Antibody Fv variants against a bacterial transporter

Target, a bacterial transporter or one domain of it: MPDKDVAPLMNEQQTREPLHGVTLEQIVKSLVEFYGWEELGKCLDIKCFTLNPSVKSSLKFLRKTPWARRKVEHLYLASKKSDV

Starting Fv: VH: EVQLVESGGGLVQPGGSLRLSCAASGFTFSSYPMNWVRQAPGKGLEWVGEIDTKSYSGTTHYAESVKGRFTISRDDSKNSLYLQMNSLKTEDTAVYYCARLDIIYTDGILRFYGLDPWGQGTTVTVSS VL: DIVMTQTPLSLSVTPGQPASISCKSSQSVTLLNRLSYLNWVLQKPGQSPQRLIYEASNRASGVPDRFSGSGSGTDFTLKISRVEAEDVGVYYCMQDYGPITFGQGTKLEIK

Computed backbone of the complex, before any changes:
Amino acid sequence: MPDKDVAPLMNEQQTREPLHGVTLEQIVKSLVEFYGWEELGKCLDIKCFTLNPSVKSSLKFLRKTPWARRKVEHLYLASKKSDV
Amino acid sequence: EVQLVESGGGLVQPGGSLRLSCAASGFTFSSYPMNWVRQAPGKGLEWVGEIDTKSYSGTTHYAESVKGRFTISRDDSKNSLYLQMNSLKTEDTAVYYCARLDIIYTDGILRFYGLDPWGQGTTVTVSS
Amino acid sequence: DIVMTQTPLSLSVTPGQPASISCKSSQSVTLLNRLSYLNWVLQKPGQSPQRLIYEASNRASGVPDRFSGSGSGTDFTLKISRVEAEDVGVYYCMQDYGPITFGQGTKLEIK
């Protein structure tokens, strides 16, 4: 079980610290540039990437859908770590 | 000690309303998405919905079985999570748990540790 | 919604013997073939659910090493190498890839 005292690093800003200064739009554009829409839809089976995808429609969906946004952010961070 | 304590359960007639509360202590409540999960008598666990942090506009998402009838809210100044239940049905009879979604950034990635902690639960009975 | 199917739904085990529980998801819950959004939860008699395994194979703090989780994609397994009396309860698999869903539960009893 993770230590609860690590949680001060887990406040909304600290748990998502690498994403500060990076907008959701920048994240989506980066993922699309890296994977393309087809491969991105295979990596994350969510409808904003598989059903008539666009940056604008994806942002609209992700801003309203907390679980999906967390997965997109997770994929973004995991993909950047792999590039290093 | 990380702790969640639910309250507000009781007996209510079909079509009625009830508001549940969940008091958090021992962690920075405002930093975590929060969830409601219920368990009907003799049945398994059923997710009810979630609310994200206010930095993500407190965005909510609900199970289809409760959408339009239940509303989740949070008050970070009181370290409290709420579930407003309207138009209650007999199938809403359950023990209701609040649970924290345990997300940690470490070693360059986000890690999802599931739901921890869980509260002790509060019982809602919807019966004529 | 992602459907989680557990087998068996009930398990009766002689103390000291192994137990195994299967959990299958209706779609992959694994990101990049290595990041699984799969958890195991234990509910002991009369108690609230408690975290047992996270990220498919990691034991939560205080969980004995006789518990192990494995699997990826759509197929996951929880194993108890030697069942003890304190292990009685209902075991649920849970995914948080999409909106959270649980398996039906597996009731573990001592015979």

The site centered on a largely helical stretch of the target from Lys64 to Lys81, flanked by the loop residues Leu44 and Asp45 and by the N-terminal segment. VH Glu50 and VH Asp52 formed salt bridges with Arg70, CDR-H3 and CDR-L1 surrounded His74, and CDR-L3 reached Trp67 and Lys71. Antibody residues are marked VH or VL, unmarked residues belong to the target, and numbering is sequential along each chain. All structures and effects on binding were computed with a model rather than measured. Each trial modified the parent sequence, meaning the best design up to that point.

1. VH p.Tyr113Leu / VL p.Pro99Arg replaced a CDR-H3 tyrosine that rested on Pro2 and a CDR-L3 proline that lay against Trp67. Predicted binding was weaker, and the parent sequence was kept. VH Leu113 made no lasting contact, while VL Arg99 still met Trp67. The pose shifted and VH His61 lost Trp67, so disturbed packing around that ring may have contributed, although the changes were not separated.

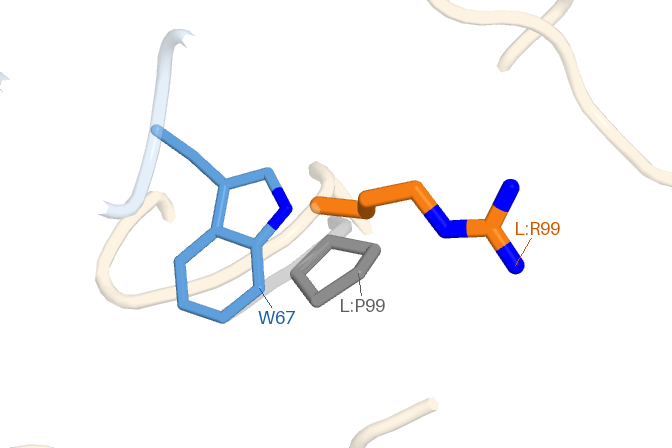
VL p.Pro99Arg beside Trp67, with the old side chain in gray, the new one in orange and the target residue in blue. The close-ups each come from a single predicted structure, whose polar contacts are dashed; the text goes by what most predictions agree on, which may be fewer bonds.

2. VH p.Thr53Ile / VH p.Asp102Leu altered CDR-H2 and CDR-H3 residues that had no steady partner on the target. The variant ranked about level with the parent sequence and was not retained. In a shifted pose, VH Ile53 reached Arg16 while VH Tyr105 left Thr15, possibly an even exchange.

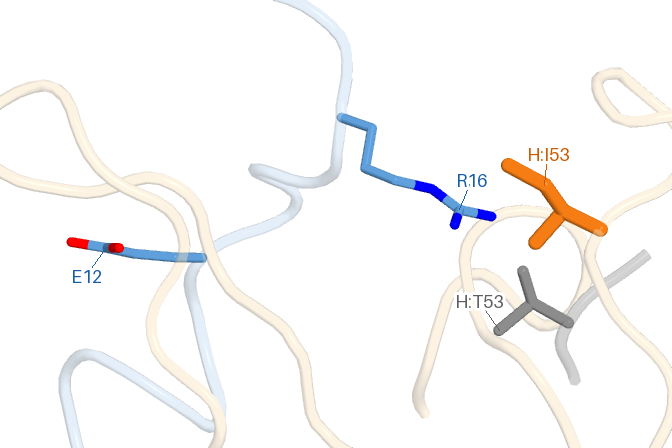
VH p.Thr53Ile with target Glu12 and Arg16.

3. VL p.Tyr97Ile removed a CDR-L3 tyrosine that contacted Leu44, hydrogen-bonded to the Asp45 backbone and made a backbone hydrogen bond with Lys71. The change was predicted to destabilize the complex greatly and was discarded. The Fv could no longer be placed reliably, leaving the new contacts unknown. A nonpolar, β-branched side chain may have suited this loop and its polar partners poorly.

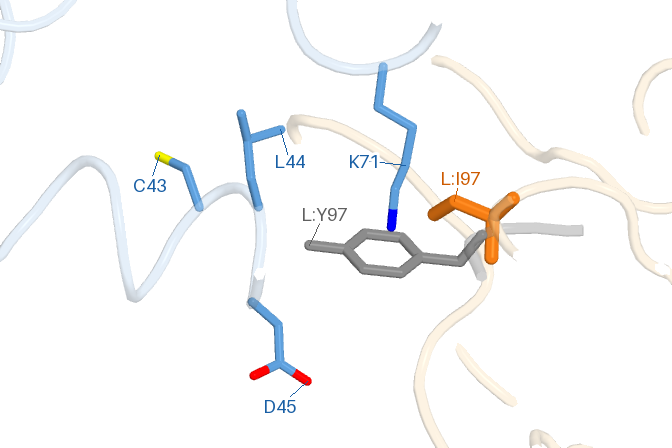
VL p.Tyr97Ile with target Cys43, Leu44, Asp45 and Lys71.

4. VH p.Tyr113Met exchanged the CDR-H3 ring on Pro2 for a flexible side chain. This variant ranked higher and became the parent sequence. VH Met113 had no persistent target contact, and VH Tyr105 lost Thr15. The contacts did not explain the gain, although a less bulky residue may have let the loop settle more easily.

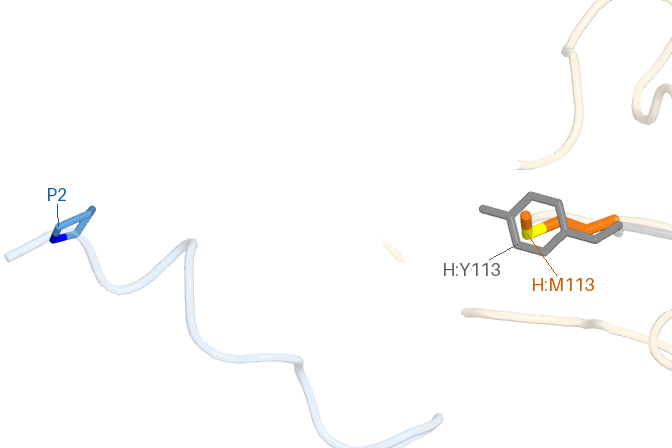
VH p.Tyr113Met with target Pro2.

5. VH p.Phe27Ala / VH p.Leu110Phe changed a noncontacting CDR-H1 residue and a CDR-H3 leucine that touched Arg16, His74 and Leu77. Predicted binding was essentially unchanged, and neither change was kept. VH Phe110 preserved the His74 and Leu77 contacts, including a backbone hydrogen bond with His74, and traded Arg16 for Leu19 and Glu73. VH Ile109 also reached Ala78. The patch apparently accommodated a larger hydrophobic group without needing one.

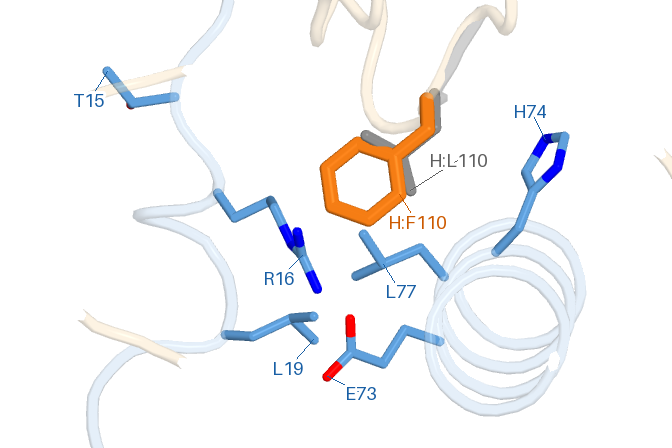
VH p.Leu110Phe with target Arg16, Leu19, Glu73, His74 and Leu77.

6. VH p.Phe112Leu / VL p.Leu31Ile replaced a CDR-H3 ring spanning Arg70 and His74 and a CDR-L1 leucine nestled among Leu44, His74 and Leu75. The pair was predicted to destabilize the complex and was dropped. VH Leu112 lost Arg70, VL Ile31 lost His74 and VH His61 left Pro66, although VL Tyr97 gained packing against Lys71. A looser fit along the helix was a plausible cause, but could not be assigned to either change.

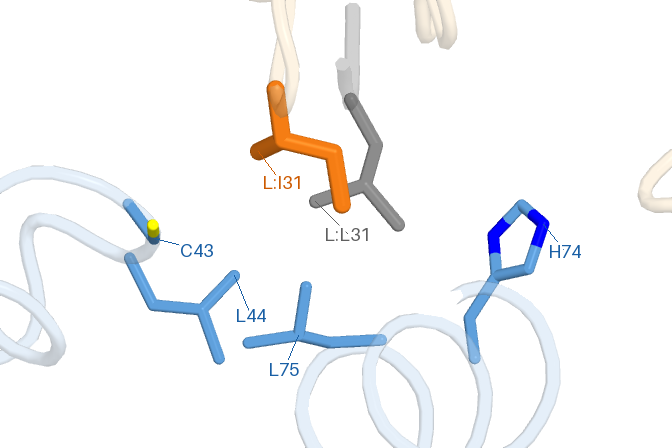
VL p.Leu31Ile with target Cys43, Leu44, His74 and Leu75.

7. VH p.Tyr56Arg / VL p.Leu35Tyr involved a CDR-H2 tyrosine that lay against Arg69 and hydrogen-bonded to Arg16 and Glu73, and a CDR-L1 leucine on His74. Predicted binding was stronger, and both changes entered the parent sequence. VH Arg56 formed a salt bridge with Glu73 while remaining against the like-charged Arg69. VL Tyr35 covered Ala78 as well as His74, and VH Thr59 gained a hydrogen bond to the Arg63 backbone. The new polar interactions, the broader ring or both may have helped.

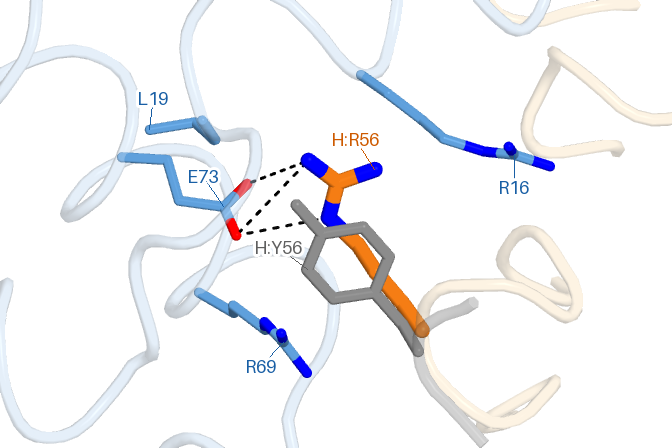
VH p.Tyr56Arg with target Arg16, Leu19, Arg69 and Glu73.

8. VH p.Met113Leu altered a CDR-H3 residue that lacked a steady target contact. The ranking hardly moved, so methionine stayed. Leucine likewise found no partner, suggesting that either nonaromatic side chain sufficed. This pointed indirectly to VL p.Pro99Arg as the liability in trial 1.

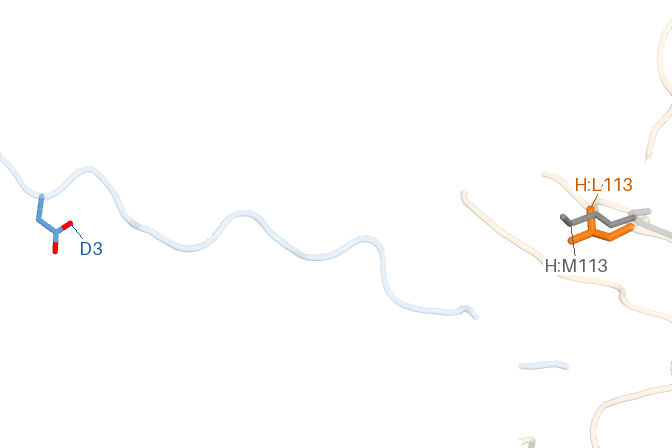
VH p.Met113Leu with target Asp3.

9. VL p.Tyr35His shortened the CDR-L1 side chain lying over His74 and Ala78. The change was predicted to be neutral and was not adopted. Histidine touched only His74, implying that the Ala78 contact was dispensable.

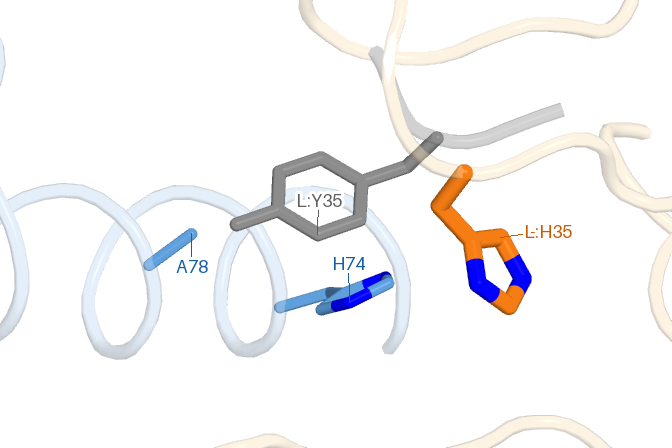
VL p.Tyr35His with target His74 and Ala78.

10. VH p.Ile104Thr / VH p.Asp107Tyr changed two CDR-H3 residues, the first resting on Pro8 and the second grazing Lys81. The variant ranked alongside the parent sequence, which was retained. The pose shifted and neither new residue held a target contact, so these peripheral interactions probably contributed little.

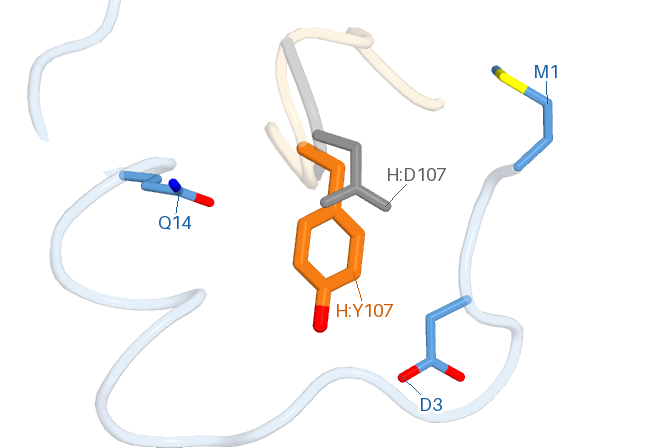
VH p.Asp107Tyr with target Met1, Asp3 and Gln14.

11. VH p.Ile104Val / VH p.Asp107Gly shrank the same residues next to Pro8 and Lys81. Predicted binding was again similar, and the pair was set aside. VH Val104 brushed Arg16, and VH Gly107 made a backbone hydrogen bond with Lys81. That bond may have offset losses elsewhere, as VH Pro33 and VH Leu101 left Arg70 and VH Thr59 released Arg63.

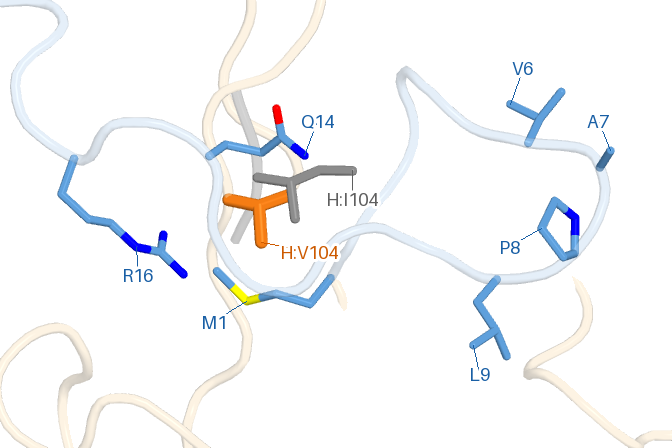
VH p.Ile104Val with N-terminal target residues including Pro8, Gln14 and Arg16.

12. VL p.Tyr37His / VL p.Asp96Leu replaced a CDR-L1 tyrosine that contacted Lys71 and hydrogen-bonded to His74, and a CDR-L3 aspartate with a backbone hydrogen bond to Lys71. Predicted stability remained comparable, and the parent sequence stood. Both positions lost Lys71 and VL Leu31 left Leu44, but VL His37 kept its packing and hydrogen bond with His74. VL Tyr97 exchanged its bond to the Asp45 backbone for bonds to that side chain and the Cys43 backbone, perhaps compensating.

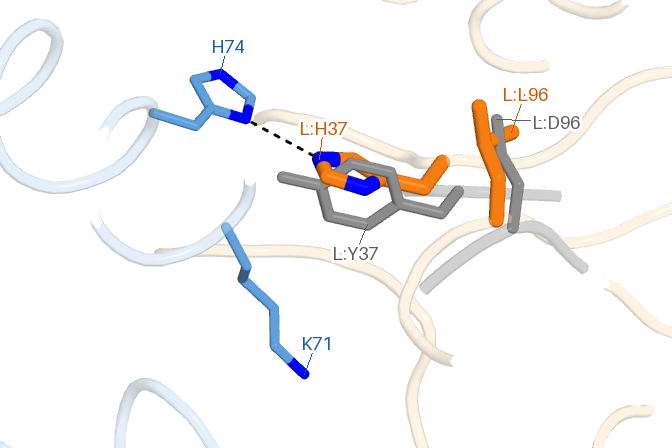
VL p.Tyr37His / VL p.Asp96Leu with target Lys71 and His74.

13. VH p.Arg56Asp / VH p.Asp102Leu reversed the CDR-H2 charge that paired with Glu73 beside Arg69 and replaced a noncontacting CDR-H3 aspartate. The variant ranked neither clearly higher nor lower and was not carried forward. VH Asp56 and VH Asp52 now formed salt bridges with Arg69, although VH Asp56 lay near the acidic Glu73. VH Leu102 reached Val6 and VH Arg100 paired with Asp3, while some contacts with Arg63, Pro66 and Arg70 lapsed. The adjacent opposite charges on the target seemed to offer either sign both a partner and a repulsion.

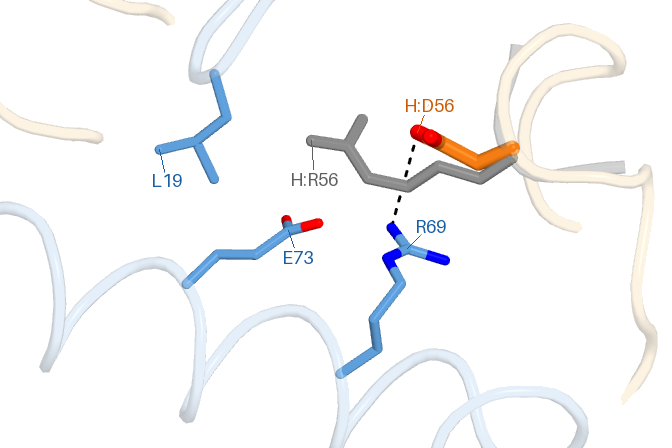
VH p.Arg56Asp with target Leu19, Arg69 and Glu73.

14. VH p.Ser31Arg / VL p.Gln27Arg replaced a CDR-H1 serine without a steady contact and a CDR-L1 glutamine that just reached Asp45. No clear difference in binding was predicted, and neither change was retained. VH Arg31 skimmed Met10, while VL Arg27 formed a salt bridge with Asp45 and a hydrogen bond to its backbone. The cost of desolvating these charges may have cancelled their attraction.

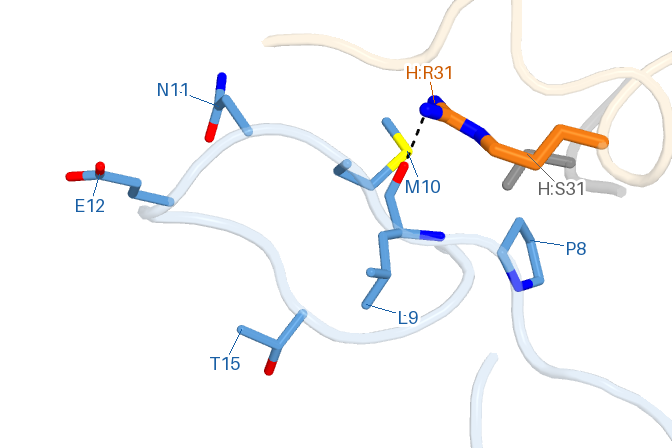
VH p.Ser31Arg with target Pro8 through Glu12 and Thr15.

15. VH p.Ile104Val / VH p.Phe112Gly trimmed the CDR-H3 residue on Pro8 and removed the ring against Arg70 and His74. The variant ranked about the same, leaving the parent sequence in place. Neither new residue engaged the target, the pose moved, and the losses included the salt bridge from VH Asp52 to Arg70. VH Met113 came to rest on Arg70, possibly standing in for the ring. This tolerance cast suspicion on VL p.Leu31Ile in trial 6, although the backgrounds differed.

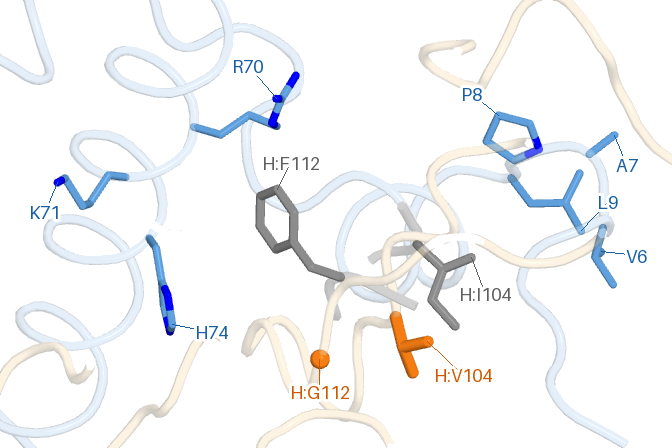
VH p.Ile104Val / VH p.Phe112Gly with target residues including Pro8, Arg70, Lys71 and His74.

16. VL p.Tyr97Asp replaced the CDR-L3 tyrosine whose hydrogen bonds reached Asp45 and Lys71. Predicted binding held steady, and tyrosine was kept. VL Asp97 lay against Lys71 and formed a salt bridge with it. This may have balanced the lost hydrogen bonds, including that of VL Asp96, and reduced packing at Leu44 and Arg70. The result in trial 3 therefore seemed to reflect isoleucine itself more than the missing ring.

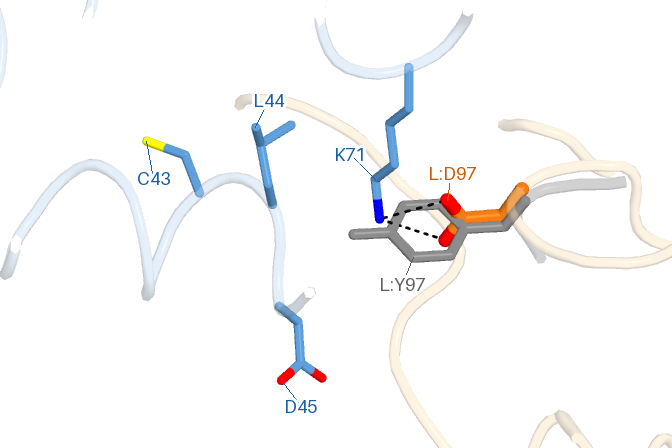
VL p.Tyr97Asp with target Cys43, Leu44, Asp45 and Lys71.

17. VH p.Thr28Met lengthened a CDR-H1 residue that had no consistent target contact. The change was predicted neither to stabilize nor to destabilize the complex and was not kept. Methionine also remained unengaged, probably because the position lay outside the interface.

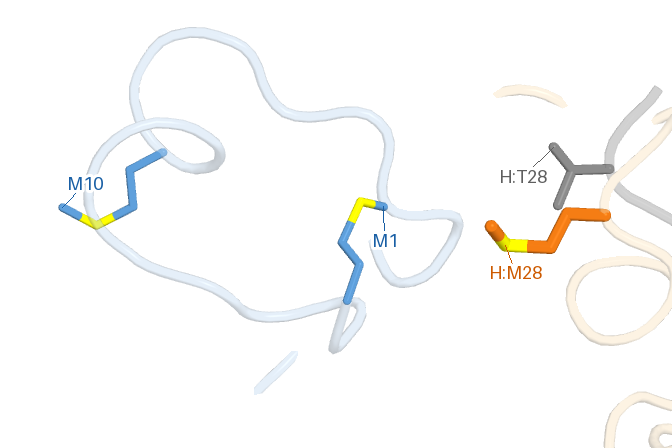
VH p.Thr28Met with target Met1 and Met10.

The best design overall was that of trial 7, carrying VH p.Tyr56Arg / VH p.Tyr113Met / VL p.Leu35Tyr. It ranked far higher than the starting Fv, and its interface was predicted with confidence.

Final Fv: VH: EVQLVESGGGLVQPGGSLRLSCAASGFTFSSYPMNWVRQAPGKGLEWVGEIDTKSRSGTTHYAESVKGRFTISRDDSKNSLYLQMNSLKTEDTAVYYCARLDIIYTDGILRFMGLDPWGQGTTVTVSS VL: DIVMTQTPLSLSVTPGQPASISCKSSQSVTLLNRYSYLNWVLQKPGQSPQRLIYEASNRASGVPDRFSGSGSGTDFTLKISRVEAEDVGVYYCMQDYGPITFGQGTKLEIK

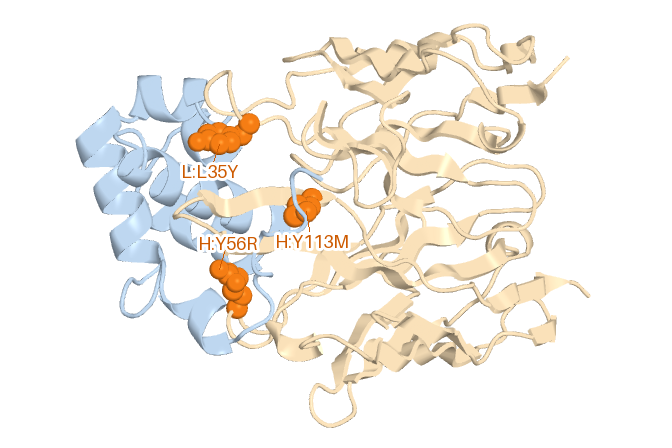
The final complex, with the target in pale blue, the Fv in pale orange and the side chains that differ from the start as orange spheres.

The predictions favored a binder that gripped the target helix from Pro66 to Ala78. Acidic VH Glu50 and VH Asp52 paired with Arg70, though neither was varied, and VH His61 and VL Pro99 covered Trp67. Around His74, the favored designs carried leucine or phenylalanine at VH 110, leucine at VL 31, and tyrosine or histidine at VL 35 and VL 37. VH 56 accepted either charge between Arg69 and Glu73, VL 97 suited tyrosine or aspartate beside Lys71, and VH 113 fared better with methionine or leucine than with tyrosine. Added contacts at the rim brought no clear predicted benefit. The clearest residue to avoid was isoleucine at VL 97; arginine at VL 99 and isoleucine at VL 31 were also suspect, but were tested only alongside other changes.